# Side-chain swaps in a minibinder against the tail terminator

The starting design was a 65-residue helical minibinder, modelled against a tail terminator protein.

Target sequence: MAFTTSAEVVAALGLHLASDELVEYLDDPEAMFTGEPDRLAYVDGLLPPDPDTCLSVVVTRDDRERDPYNPDIDVRLRARAAVDASKTADDWLDGIFAHLHVPDHVARKQMWPGGVRVLDVRRVMRALSFEDSNGRTVRADDYRITLNPRSE

Starting design: SFEEALKRLIKQIENLLKSGKYSEEFEDYLREMLSKVKNMLSEGEEVSEEEISDKVFAISVKMKQ

Modelled complex:
């Protein structure tokens, strides 16, 4: 496919993180998360009321004009962890950073599930953590994903 | 509760101000945000989780500048 949509990037990201056992990704929007505490429930959209341990992913920027061949898709990853969980939102997102972020001096072209070709992934913002109204820990990190959909 | 979340946000902002680690410009921003959040609390304003999260993210962005 010569064109990769933002929705396809969000789905590919979810499957990519699921393959390393970081998230529970559900293909079927009608399916229910198991609620296992060792996985973030992966949600394309805003944080739902449950499960407690969840990762919200929202596209914040879709830039095809700078480089139509290597577009930038920015996503906001907002993690929430249950009250008194062994891993806080900070712990979860620091682990995701170690998995996703490509250091400046490293070239790491990747193929994410669904045939999504990724040229680069960078965290561009790490926000402060806080506790929500129910005492669950929350933090948001912004990532820039640079695509290479026409690699030949 | 949203009241408890606002109180925790107030304390978080106050701790940042007490640290003395930040520029006068950022501290002025924090004092303005602190005043707004205190007013929301005193007026009993209902605040969504998303609004609280957006305020924390805005603080974070300003801190990086």
């Amino acid at each position: 496919m010569a064109f990769t949509t933002s929705a396809e990037v969000v789905a590919a990201l979810g499957l990519h993180l699921a393959s390393d056992e970081l998230v529970e990704y559900l293909d079927d929007p009608e399916a229910m998360f198991t609620g296992e505490p060792d996985r973030l429930a992966y949600v394309d959209g805003l944080l739902p009321p449950d499960p407690d341990t969840c990762l919200s992913v929202v596209v914040t920027r879709d830039d095809r004009e700078r480089d139509p061949y290597n577009p930038d898709i920015d996503v906001r990853l907002r993690a929430r962890a249950a009250v008194d969980a062994s891993k806080t939102a900070d712990d979860w997102l620091d682990g995701i950073f170690a998995h996703l972020h490509v250091p400046d001096h490293v070239a790491r072209k990747q193929m994410w599930p669904g045939g999504v070709r990724v040229l680069d992934v960078r965290r561009v913002m790490r926000a402060l953590s806080f506790e929500d109204s129910n005492g669950r820990t929350v933090r948001a990190d912004d990532y820039r994903i640079t695509l290479n959909p026409r690699s030949e | 509760s949203f009241e408890e979340a606002l109180k925790r946000l107030i304390k978080q902002i106050e701790n940042l101000l007490k640290s003395g680690k930040y520029s006068e410009e950022f501290e002025d921003y924090l004092r303005e945000m602190l005043s707004k959040v205190k007013n929301m609390l005193s007026e009993g304003e209902e605040v969504s989780e998303e609004e609280i999260s957006d305020k924390v993210f805005a603080i974070s962005v300003k801190m990086k500048q």

Helix 3 of the binder lay across target strands and the adjoining loops. Its Phe57 packed against the target's Arg76, Met125, Ala127, Ala140 and Asp142, while its Ile52, Ser53 and Val56 gathered around the target's Phe130. Helix 1 and the amino terminus met the target stretch from Ser129 to Ser133.

All structures and binding effects here were computed, not measured, and may be mistaken. Each mutant was built from the best design so far and compared with it.

## 1. S60L

The S60L mutant was classed as strongly affinity-reducing in the prediction. The binder's Ser60, on helix 3, had rested against the target's Ala127 and hydrogen-bonded to the backbone of Leu128. With leucine, the binder could not be placed reliably. Leucine is larger and has no hydroxyl, so it may have crowded a close approach to the target backbone. The swap was dropped.

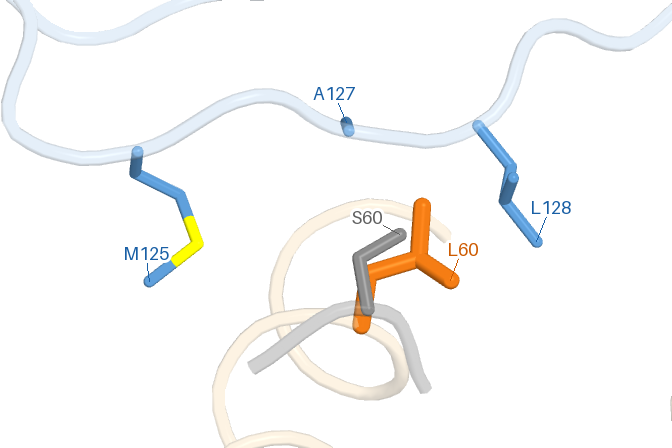
S60L near the target's Met125, Ala127 and Leu128, with the old side chain gray, the new one orange and target residues blue. Dashes in these pictures mark polar contacts in a single prediction; the text goes by what most predictions agree on, which may be fewer bonds.

## 2. I52L

When I52L was put into the binder, predicted affinity rose. Both isoleucine and leucine packed against the target's Phe130 from helix 3, while the binder's Ala5 and Glu49 stopped packing against the target's Ser133. The contacts did not explain the gain, though leucine, which branches farther from the backbone, generally suits a helix better. This mutant became the best design so far.

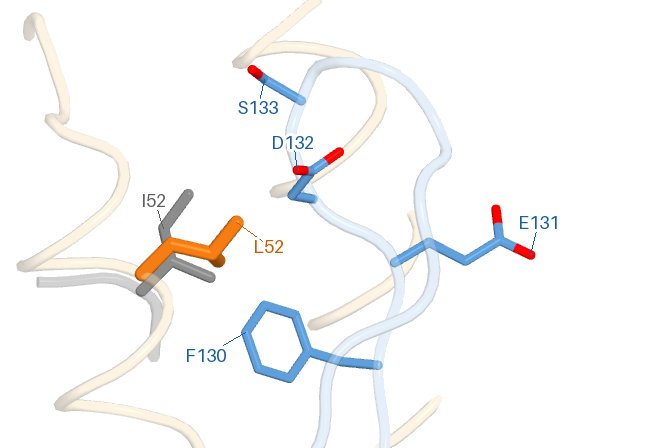
I52L beside the target's Phe130, Glu131, Asp132 and Ser133.

## 3. K64Y

The K64Y swap greatly weakened the modelled interaction. Near the end of helix 3, the binder's Lys64 had lain against the target's Met125 and hydrogen-bonded to the backbone of Val124. Tyrosine kept only the packing. The lost bond was not necessarily the cause, since a bulky, rigid ring may simply have fitted poorly here. Lysine was retained.

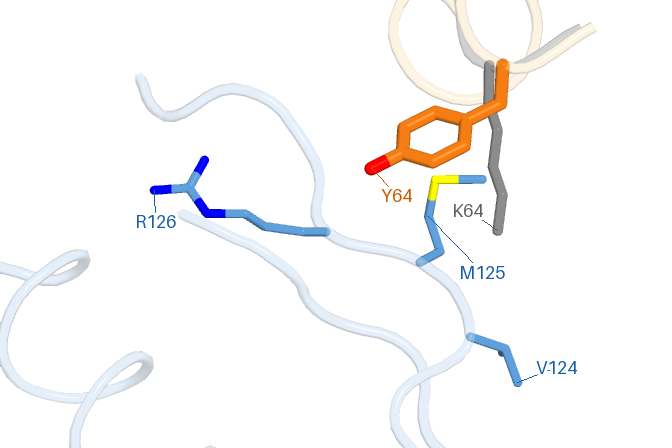
K64Y with the target's Val124, Met125 and Arg126.

## 4. R8M

When R8M was introduced, predicted binding declined. From helix 1, the binder's Arg8 had packed against the target's Glu131, formed a salt bridge with it and hydrogen-bonded to the backbone of Asp132. Uncharged methionine only grazed Glu131.

Nearby, the binder's Phe2 lost its packing and Glu49 its hydrogen bonds at the target's Ser133. New salt bridges from Glu49 to the target's Arg80 and Arg136, and renewed packing by the binder's Ala5, apparently did not compensate. This acidic patch seemed to favor a positive partner, and arginine stayed.

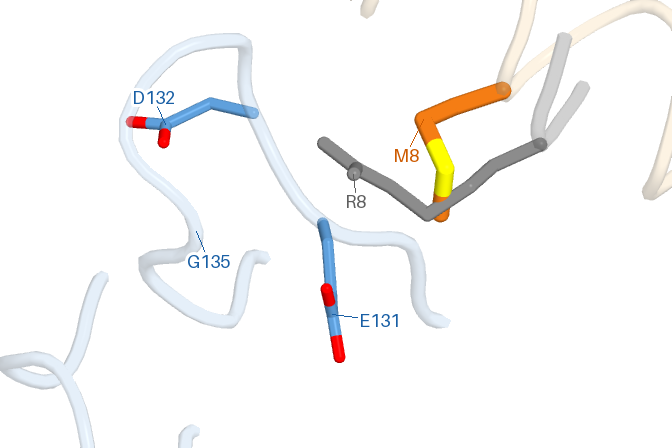
R8M near the target's Glu131, Asp132 and Gly135.

## 5. L16Q

Modelled with the target, the L16Q mutant appeared to be a far weaker binder. The binder's Leu16, on helix 1, had only brushed the target's Leu128, yet glutamine left the complex without a dependable pose. So slight a contact hardly explained this. Leucine may instead have helped hold the binder's helices together, a role poorly suited to a polar amide. The swap was discarded.

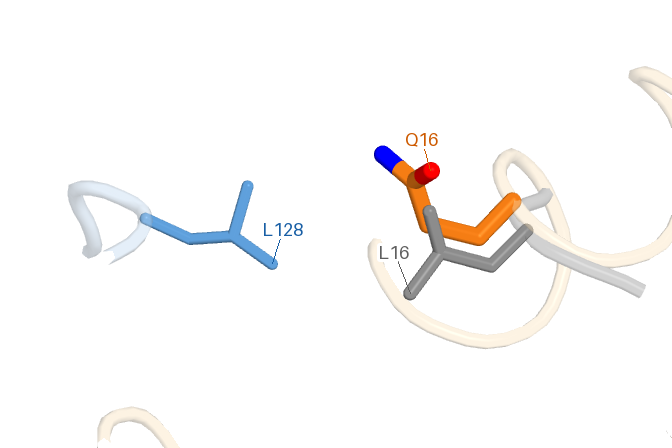
L16Q and the target's Leu128.

## 6. E49D

The E49D mutant was classed as affinity-enhancing in the prediction. On helix 3, aspartate did what glutamate had done: it hydrogen-bonded to the side chain and backbone of the target's Ser133 and packed against Asp132, despite their shared negative charge. The contacts thus offered no explanation, although a shorter side chain might form the same bonds with less loss of freedom. The swap joined I52L in the best design so far.

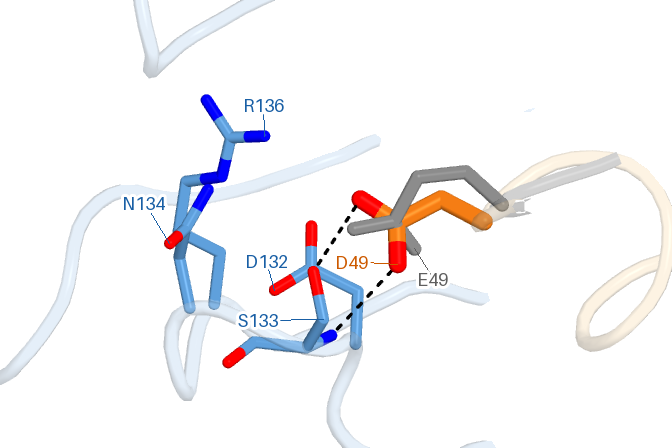
E49D among the target's Asp132, Ser133, Asn134 and Arg136.

## 7. A5G and K36L

With A5G and K36L in the binder, predicted affinity fell sharply. The binder's Ala5, on helix 1, had lightly touched the target's Glu131, Asp132 and Ser133, whereas glycine only skimmed Glu131. Binder position 36, on helix 2, had no lasting target contact as either lysine or leucine. Glycine tends to destabilize helices, but the swaps' effects could not be separated. Neither was kept.

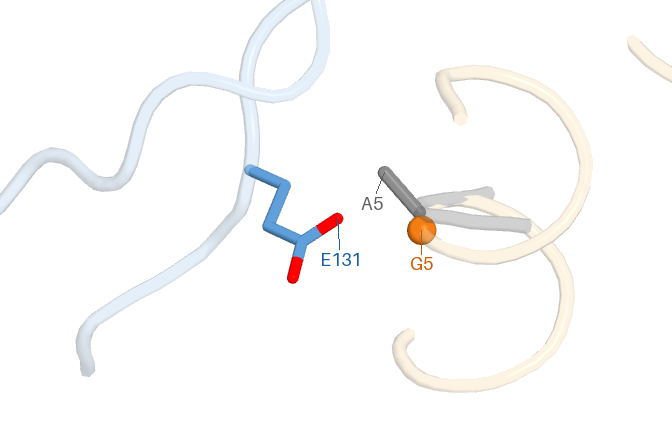
A5G near the target's Glu131, with the old binder laid onto the new pose.

## 8. F57L and S60D

Together, F57L and S60D severely weakened the predicted interaction, and no trustworthy pose emerged. Leucine at binder position 57 may have underfilled the broad patch that phenylalanine had covered, from the target's Met125 and Ala127 to Arg76, Ala140 and Asp142. Aspartate replaced the binder's Ser60 with a larger, charged group where serine had bonded to the backbone of the target's Leu128. Either change could have been responsible, and both were dropped.

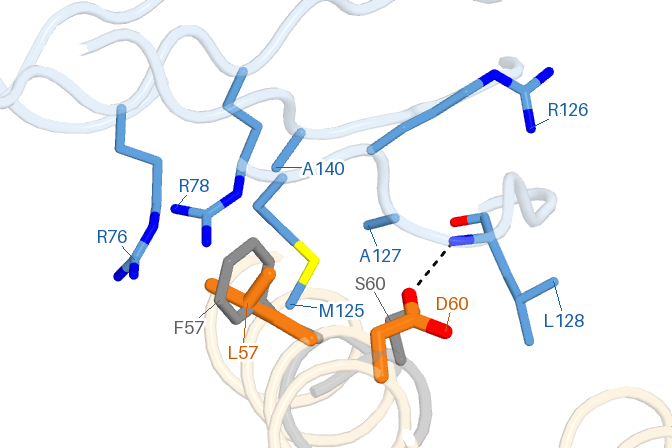
F57L and S60D facing the target's Arg76, Arg78, Met125, Ala127, Leu128 and Ala140.

## 9. E50W and L52F

When E50W and L52F were introduced, computed binding declined steeply. On helix 3, tryptophan kept Glu50's packing against the target's Leu46 and also reached its Arg78. Phenylalanine, like the binder's Leu52, lay against the target's Phe130. These contacts did not account for the decline. The added aromatic bulk may have strained the fit, but neither swap could be singled out, and neither was adopted.

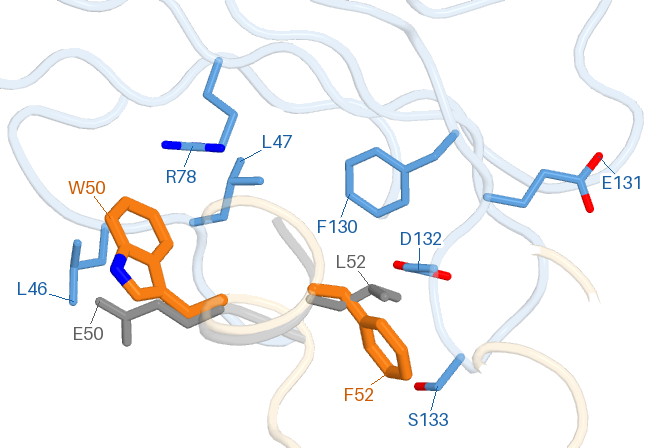
E50W and L52F with the target's Leu46, Leu47, Arg78 and Phe130.

## 10. D54E and K64N

In the modelled complex, the mutant with D54E and K64N seemed about the same as a binder. Asp54, on the binder's helix 3, had formed a salt bridge with the target's Arg78, whereas glutamate made no consistent contact. Asparagine at binder position 64 still packed against the target's Met125 but lost the hydrogen bond to Val124. Neither polar contact appeared essential here, which pointed toward ring bulk as the trouble with K64Y. The pair was not carried forward.

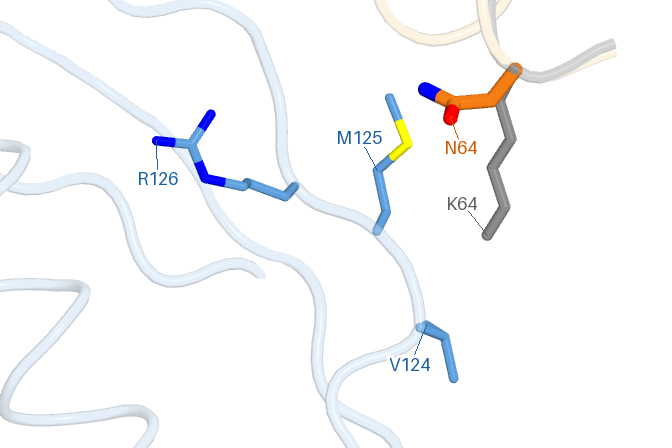
K64N beside the target's Val124, Met125 and Arg126.

## 11. S60T

The prediction placed the S60T mutant in the strongly affinity-reducing class. Threonine preserved serine's packing against the target's Ala127 and its hydrogen bond to the backbone of Leu128. The binder even gained packing from Ala5 to the target's Ser133 and a salt bridge from Glu50 to the target's Arg78. The contacts left the loss unexplained, but every replacement for Ser60 had been larger, suggesting a site with little spare room. Serine stayed.

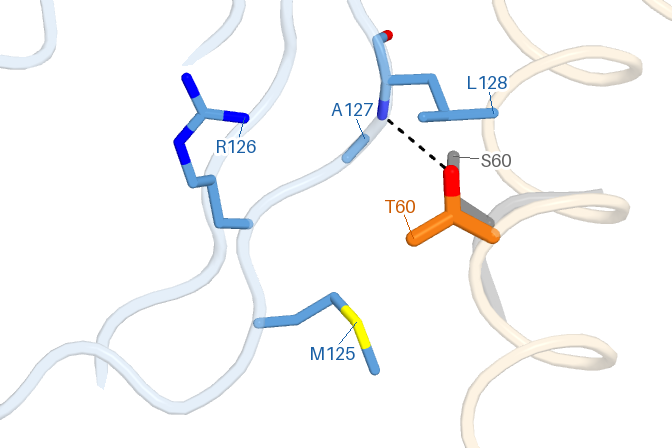
S60T near the target's Met125, Arg126, Ala127 and Leu128.

## 12. F2W and D54E

Putting F2W and D54E into the binder raised predicted affinity. On helix 1, tryptophan made only glancing contact with the target's Ser133, against which phenylalanine had packed. Glutamate at binder position 54 this time maintained the salt bridge to the target's Arg78, while the binder's Ser53 lost its hydrogen bond to that arginine. The contacts did not reveal the source of the gain, and neither swap was tested alone. Both entered the best design so far.

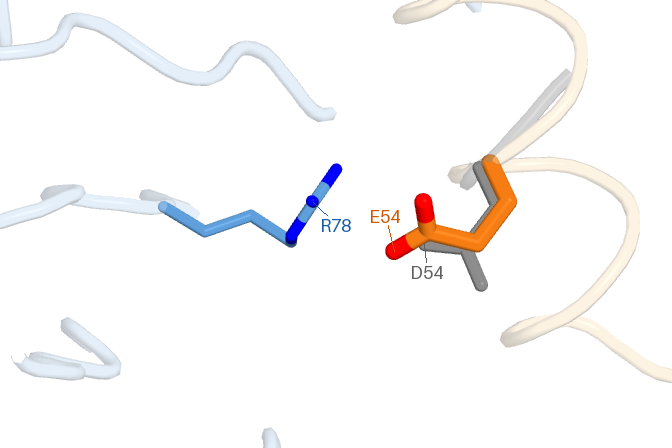
D54E and the target's Arg78.

## 13. A5L

The A5L swap markedly weakened the computed interaction. Leucine packed against the target's Asp132 and Ser133, which alanine had only brushed, and the binder's Ser53 regained its hydrogen bond to the target's Arg78. However, the binder's Ser1 lost its backbone hydrogen bond with Ser133, and its Arg8 stopped packing against the target's Glu131. The larger side chain may have nudged helix 1 out of place. Alanine was retained.

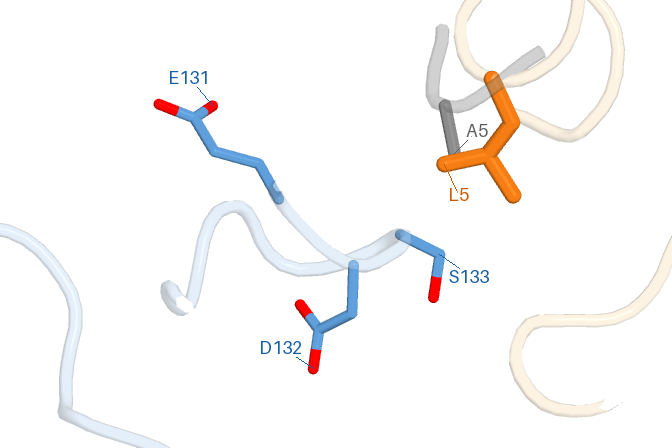
A5L against the target's Glu131, Asp132 and Ser133.

## 14. S53M

When S53M was introduced, predicted binding held steady. The binder's Ser53 had packed against the target's Arg78 and Phe130. Methionine kept these contacts and extended to the target's Leu47 and Val138, while the binder's Glu50 gained a salt bridge to Arg78. There seemed to be room for a flexible hydrophobic chain, but filling it brought no clear benefit, and the swap was not kept.

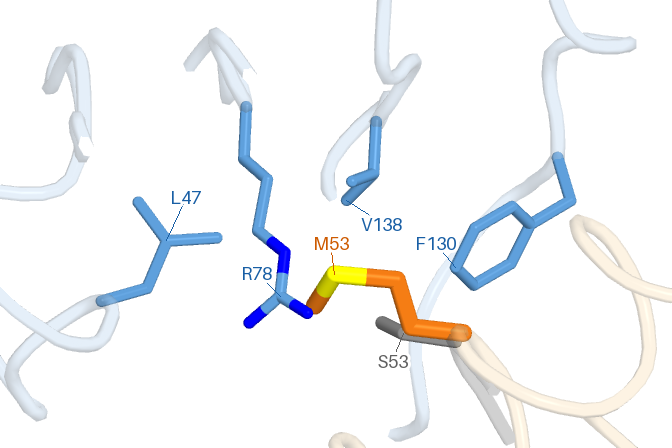
S53M among the target's Leu47, Arg78, Phe130 and Val138.

## 15. E50R

As modelled, the E50R mutant seemed to bind much as before. The binder's Glu50 had been only lightly touching the target's Leu46, and arginine packed against it more fully. The tolerated charge reversal suggested that this position depended little on charge. Glutamate remained.

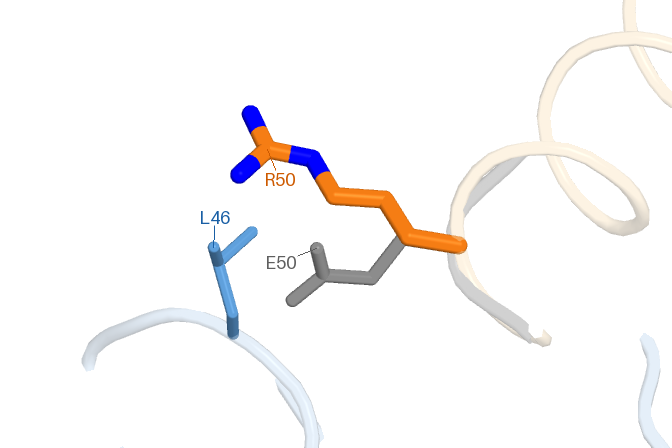
E50R next to the target's Leu46.

## 16. D49E

The D49E mutant was classed as strongly affinity-reducing in the prediction. Restoring the binder's glutamate preserved the hydrogen bonds to the target's Ser133 and the packing against the like-charged Asp132, and the binder's Ala5 gained packing against Ser133. Again the contacts gave no explanation, but the shorter acid had now been preferred in both directions and in different backgrounds. Aspartate was kept.

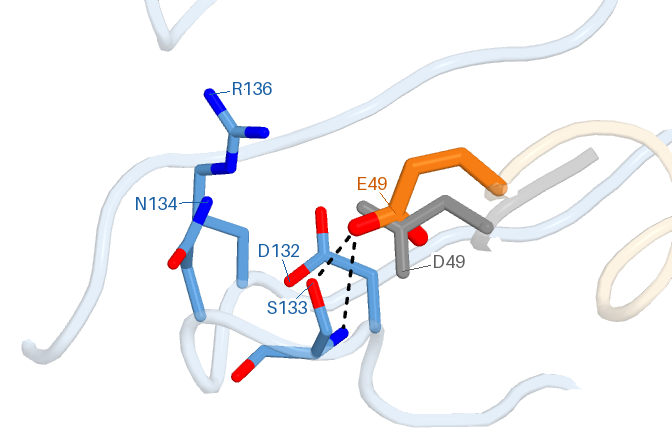
D49E with the target's Asp132, Ser133, Asn134 and Arg136.

## The final design and what the target favored

The best design overall came from mutant 12 and carried F2W, E49D, I52L and D54E. It was predicted to bind far better than the starting design, with a confidently modelled interface.

Final design: SWEEALKRLIKQIENLLKSGKYSEEFEDYLREMLSKVKNMLSEGEEVSDEELSEKVFAISVKMKQ

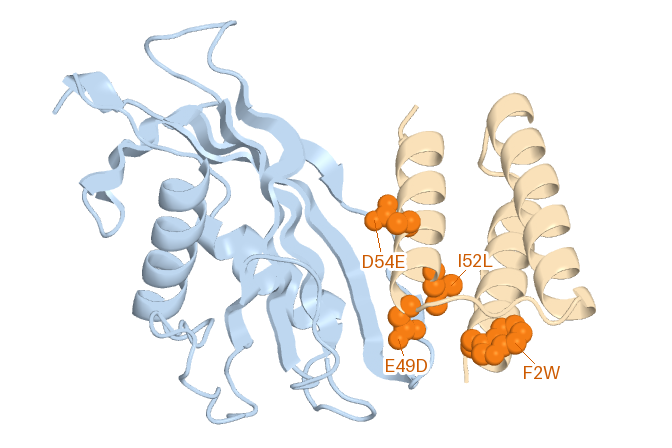
The whole final complex, with the target pale blue, the binder pale orange and the side chains that differ from the start as orange spheres.

The predictions favored a helix 3 that fitted the target closely. Leucine was preferred to isoleucine at binder position 52 against the target's Phe130, with the binder's Val56 and Met63 covering the target's Leu128. The binder's Phe57 supplied broad aromatic packing, although it was never varied alone. Binder position 60 favored a small serine bonded to the target backbone.

Around the target's Glu131 to Ser133, the predictions favored arginine at binder position 8, aspartate at 49 and a compact alanine at 5. Binder position 16 favored leucine over polar glutamine, possibly to support the fold. Trp2 and Glu54, the latter paired with the target's Arg78, were favored only as a combination.

Binder positions 50 and 53 tolerated arginine and methionine, respectively, without clear gain. The changes to avoid, by these predictions, were larger residues at binder positions 5 and 60, tyrosine at 64, the aromatic pair at 50 and 52, and loss of the positive charge at 8.